The target was a PqqD family protein from Streptomyces.

Target sequence: MAILPNPDVTAVVLEDGCLELHSQQSEKPIRCAPVNTAMWIAMRQNGGHLDAVADLLADLWDVDPGRVRSDLDLWVNELGNAGLVHDAP

Starting minibinder sequence: SEIRRLVTVLIFSLEKALKNGEDSEEVKQAMRQFIKGFKESGEPEFDEYVDDLEEVLEKYFNQ

All structures and binding changes described here were predicted by computer, not measured in the lab.

## Mutant 1

The E2L+V27T+F34W mutant was expected to bind far more weakly than the starting design, which remained the running best. Originally, binder E2 lay against target P34 and V35, binder V27 against target Q45, and binder F34 against target V13 and G17. The mutant could not be placed reliably, and no single mutation could be blamed.

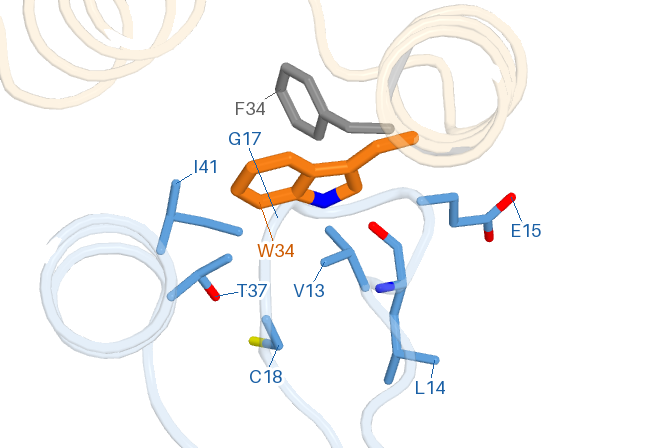
F34W overlaid on the earlier pose, with the old side chain gray, the new one orange and target residues, including V13 and G17, blue. These views use one predicted model apiece and draw its polar contacts as dashes; the text counts only contacts that most of the models share.

## Mutant 2

F38L, compared with the running best, was predicted to preserve affinity and was not kept. Neither side chain touched the target consistently. Elsewhere, binder E2 lost its hydrogen bond to the backbone of target V35, and binder F34 left target V13, at no apparent cost.

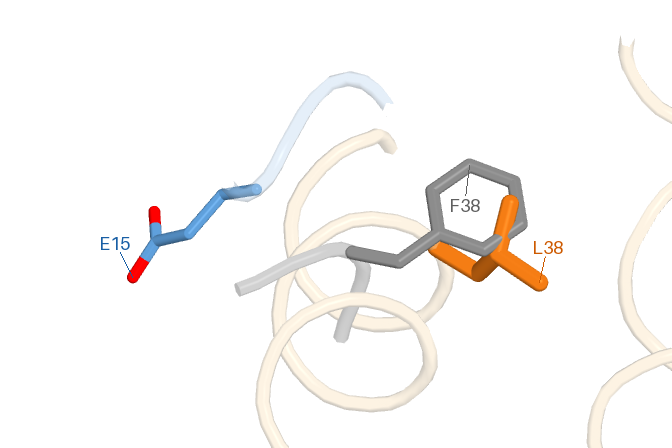
F38L with target E15.

## Mutant 3

For R5L+S13R+G37Q, modelled binding was far weaker than that of the running best. Binder R5 had rested against target W61, while binder S13 had grazed target I41 and Q45, and binder G37 target E15. Larger residues at 13 and 37 may have crowded the interface, but no dependable complex emerged to show it.

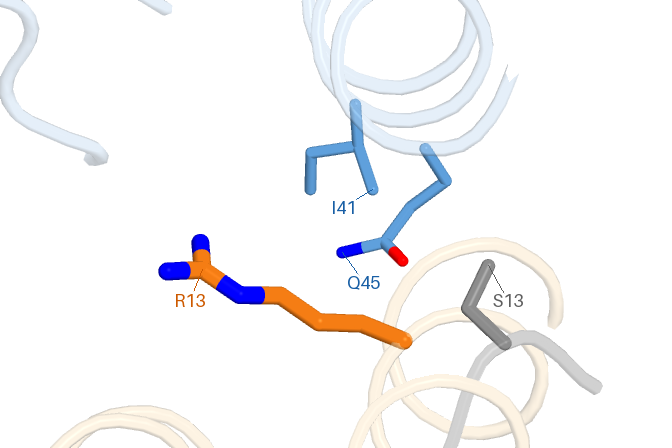
S13R with target I41 and Q45.

## Mutant 4

The L6Q mutant's predicted grip on the target was far looser than before. Binder L6, in helix 1, had nestled among target G17, P34, T37 and A38. Glutamine left the binding mode uncertain, probably because its polar amide suited this largely nonpolar patch poorly.

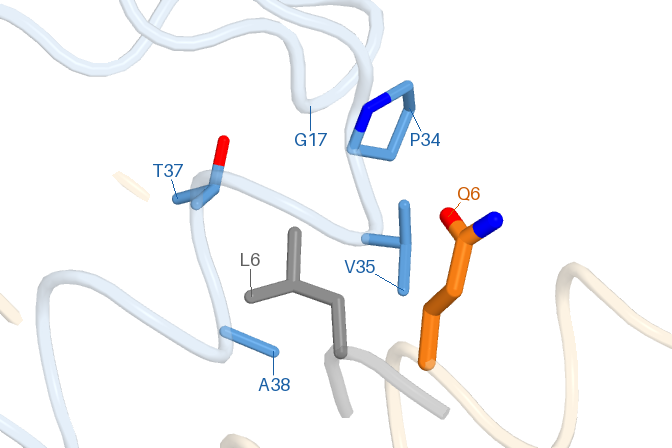
L6Q overlaid on the earlier pose, with target G17, P34, T37 and A38.

## Mutant 5

Per the model, G37V probably lowered affinity. Binder G37, in helix 2, had only brushed target E15, and the valine mutant found no convincing placement. Glycine has no side chain, so it may have left room that a branched residue took away.

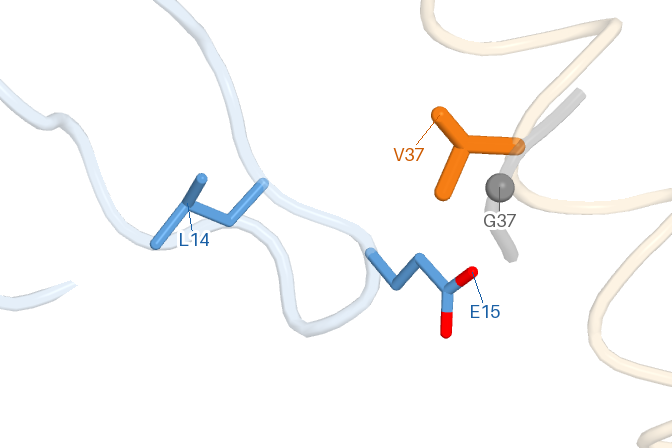
G37V with target L14 and E15.

## Mutant 6

L6W+S13Y+E26W was expected to show far weaker binding than the running best. It put bulky rings in place of the binder's well-packed L6, its small S13, and E26, which had formed a salt bridge with target R44. Crowding and the lost charge were both plausible causes, though the new contacts were unresolved.

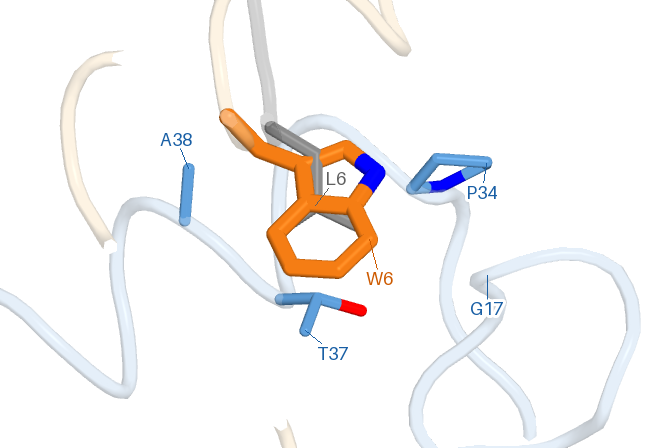
L6W with target G17, P34, T37 and A38.

## Mutant 7

Q33Y was predicted to reduce affinity relative to the running best. Binder Q33, in helix 2, had made only glancing contact with target V13. Tyrosine gave no trustworthy arrangement, perhaps because its rigid ring was too large to sit beside that target strand.

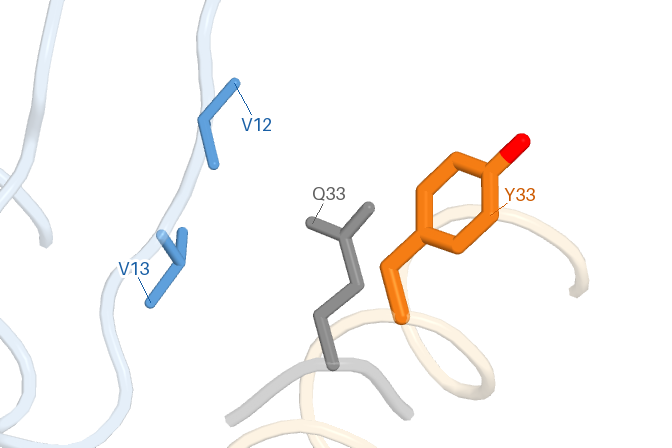
Q33Y with target V12 and V13.

## Mutant 8

For L6N, computed binding was far weaker than that of the running best. Leucine's snug fit against target G17, P34, T37 and A38 gave way to an ill-defined complex. As with glutamine, the result suggested that this patch needed a hydrophobic partner.

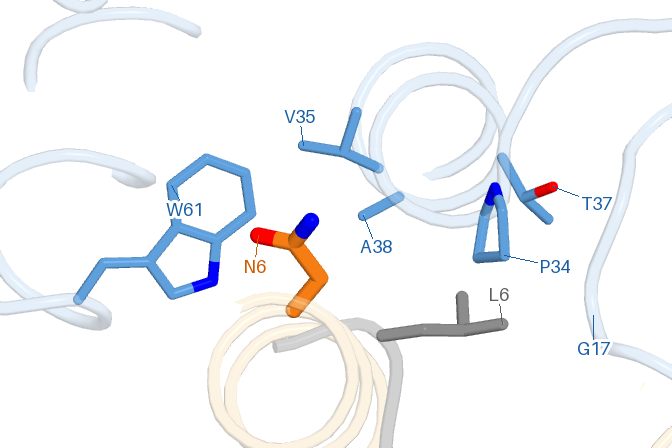
L6N overlaid on the earlier pose, with target G17, P34, T37 and A38.

## Mutant 9

The Q33S mutant's modelled grip was tighter than before, and it became the running best. Where glutamine had skimmed target V13, serine hydrogen-bonded to the backbone of target V13, L14 and E15. Its short hydroxyl side chain apparently fitted where glutamine and tyrosine could not.

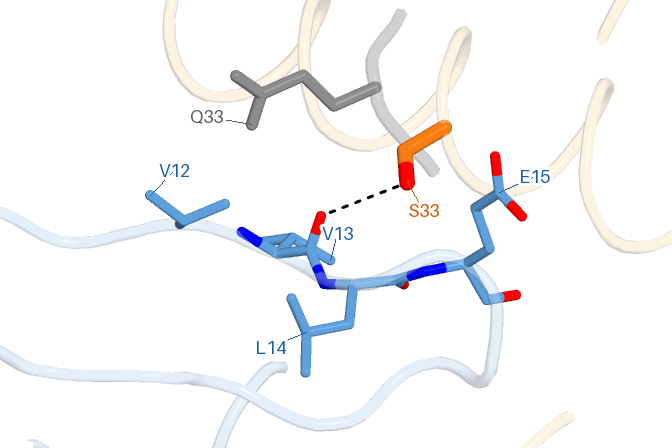
Q33S with target V13, L14 and E15.

## Mutant 10

According to the model, L6A+F12I+G37N probably lowered affinity sharply. It shortened binder L6, removed the binder F12 ring from target L56 and L60, and added a side chain near target E15. No reliable complex resulted. Earlier single mutants made positions 6 and 37 suspects, without clearing F12I.

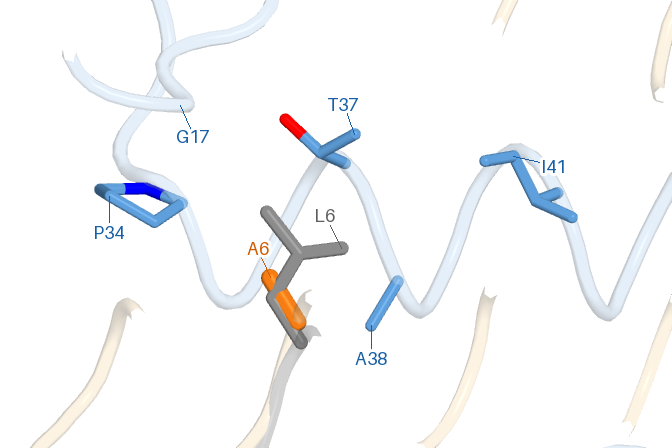
L6A with target G17, P34, T37 and A38.

## Mutant 11

V27I+K28E+F46Y+V50I was expected to bind more strongly than the running best, and all four mutations were carried forward. Binder I27, like valine, lightly touched target I41 and Q45, while position 28 and helix 3 positions 46 and 50 made no lasting target contact. Binder K16 newly leaned on target Q45. Altered packing within the binder may have helped, but no mutation could be credited alone.

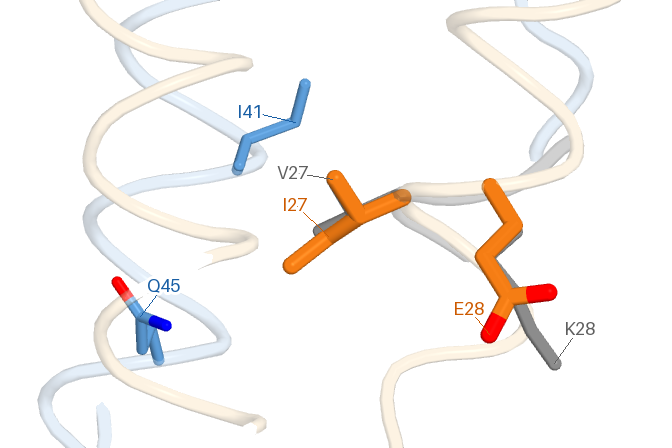
V27I+K28E with target I41 and Q45.

## Mutant 12

F34L was predicted to enhance affinity greatly and joined the running best. Phenylalanine, in binder helix 2, had pressed against target V13 and G17, whereas leucine only skimmed target L14 through G17. Binder E2 regained its hydrogen bond to the target V35 backbone. The smaller side chain may have let the whole binder settle better despite lighter local contact.

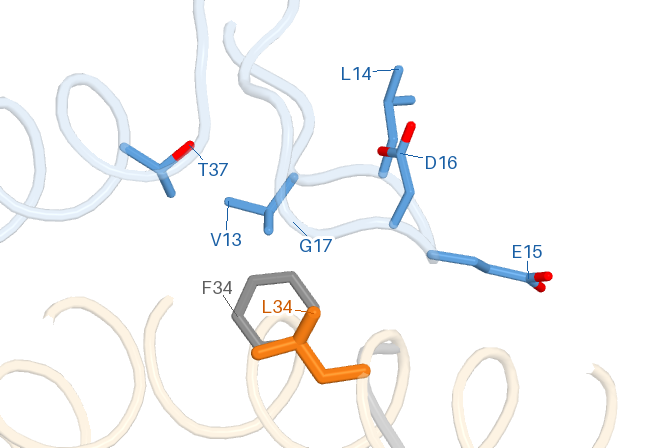
F34L with target V13, L14, E15, D16 and G17.

## Mutant 13

For E2L, predicted binding was on par with that of the running best, which stayed unchanged. Leucine gave up glutamate's packing against target P34 and V35 and its hydrogen bond to the V35 backbone. These contacts at the binder's tip therefore seemed dispensable.

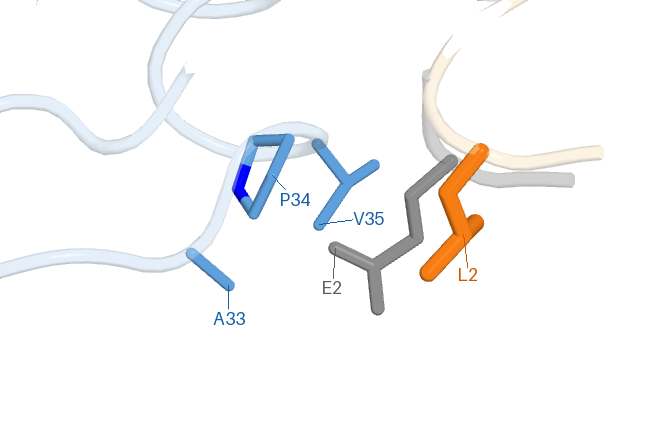
E2L with target A33, P34 and V35.

## Mutant 14

The computed grip of R5K+T8D+I27V was no tighter or looser than before, and it was set aside. Binder K5 retained the contacts with target W61, binder D8 grazed target L60 as threonine had, and binder V27 still met target Q45.

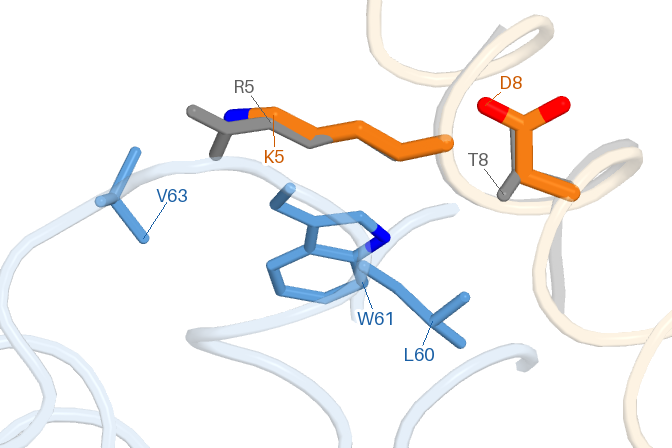
R5K+T8D with target L60, W61 and V63.

## Mutant 15

Per the model, A17S probably did not alter affinity, and it was not adopted. Serine, in binder helix 1, turned alanine's faint contact with target Q45 into a hydrogen bond. However, binder E26 lost its salt bridge with target R44, possibly cancelling the gain.

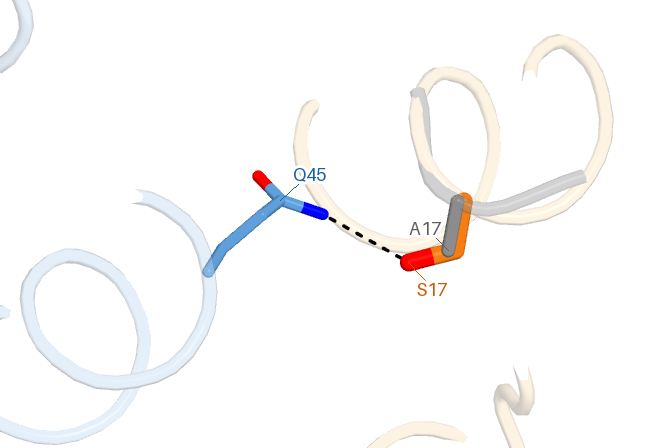
A17S with target Q45.

## Mutant 16

E2Q+K16R+E22N was expected to show stronger binding and became the running best. Binder Q2 kept the contacts with target P34 and V35, and binder R16 kept lysine's hydrogen bond to target N46. Binder loop position 22 drifted from target Q45, and binder V9 from target I41. These contacts did not explain the gain.

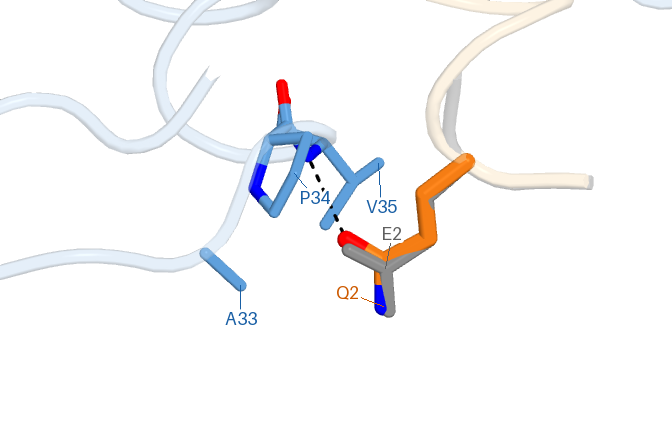
E2Q with target A33, P34 and V35.

## Mutant 17

R5M+S13T+Q29S+E43K was predicted to preserve affinity and was not retained. Binder M5 still held target W61, while binder T13 made only marginal contacts and K43 no steady ones. Binder S29 lost glutamine's hydrogen bond to the target V13 backbone, perhaps offset by new packing between binder E26 and target R44.

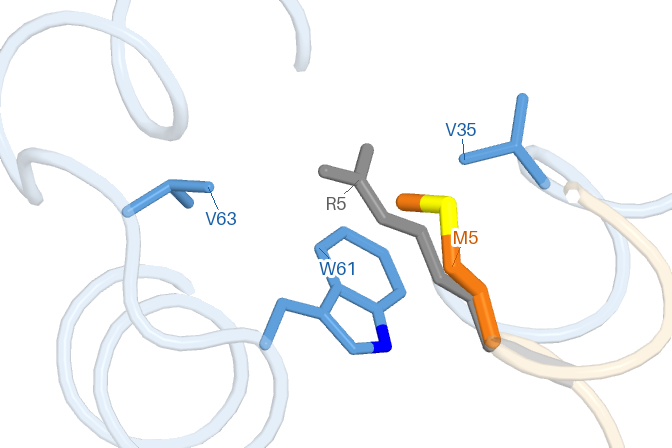
R5M, from the combined mutant, with target V35, W61 and V63.

## Mutant 18

For R5M alone, modelled binding matched that of the running best, so arginine stayed. Both residues lay against target W61 and hydrogen-bonded to it through their own backbone. As lysine had done the same, a long side chain seemed sufficient, charged or not.

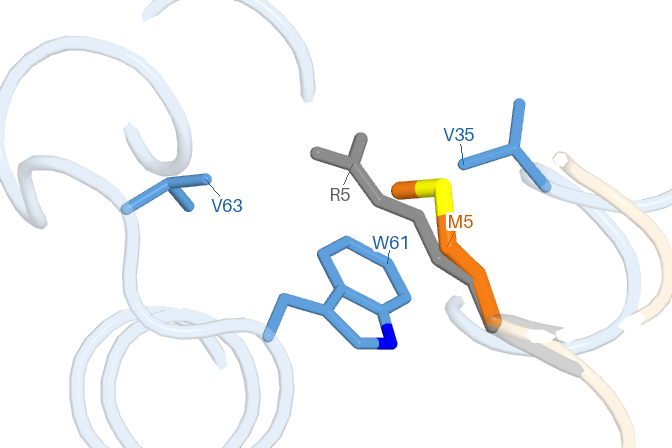
R5M with target V35, W61 and V63.

## Mutant 19

The M31A mutant's predicted grip was looser than before, and it was discarded. Neither residue, in binder helix 2, steadily touched the target. Yet binder V9 shifted from target L57 to I41, and binder E26 lost its packing against target I41. Methionine may have supported the binder's helices from within.

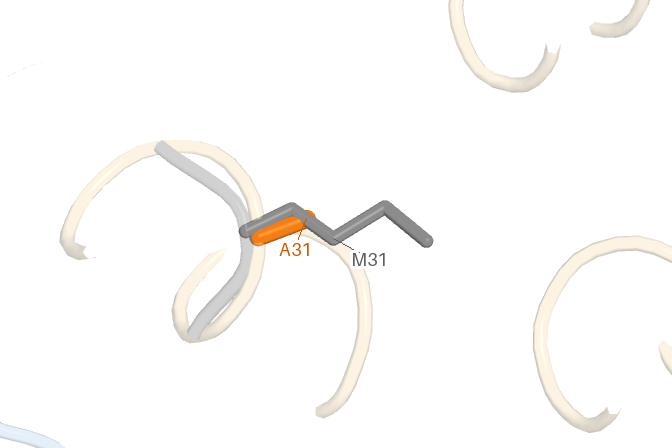
M31A, with no target residue close enough to be drawn.

## What the predictions favored

The overall best design was mutant 16, carrying E2Q+K16R+E22N+V27I+K28E+Q33S+F34L+F46Y+V50I. It had a confidently modelled interface and was predicted to bind far more strongly than the starting design.

Final sequence: SQIRRLVTVLIFSLERALKNGNDSEEIEQAMRSLIKGFKESGEPEYDEYIDDLEEVLEKYFNQ

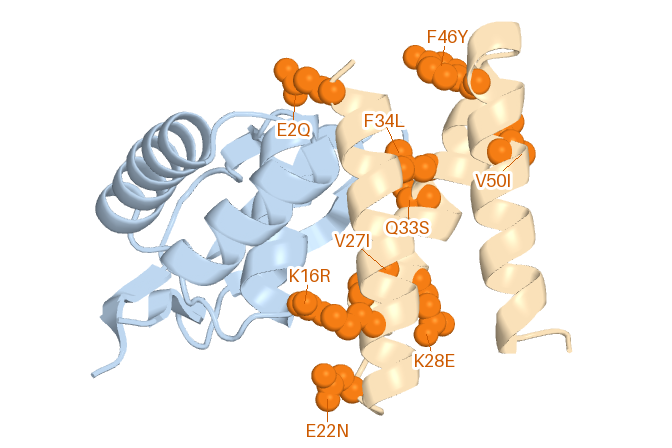
The final complex, with the target pale blue, the binder pale orange and side chains that differ from the start as orange spheres.

On binder helix 1, the predictions favored a hydrophobic face, above all leucine at 6 against target G17, T37 and A38. Binder V9 covered target A38, L57 and W61, and binder F12 covered target L56 and L60, though neither was mutated alone. Position 5 accepted several long side chains beside target W61, and position 2 was tolerant.

On helix 2, they favored modest size facing target V13 through G17: serine at 33 to reach the backbone, leucine rather than an aromatic ring at 34, and glycine at 37. Binder E26 and K36 added salt bridges to target R44 and E15, respectively, although their value was never isolated.

The predictions argued against polar amides at binder position 6, added bulk at 33 or 37, and trimming binder M31 to alanine, even though it made no steady contact with the target.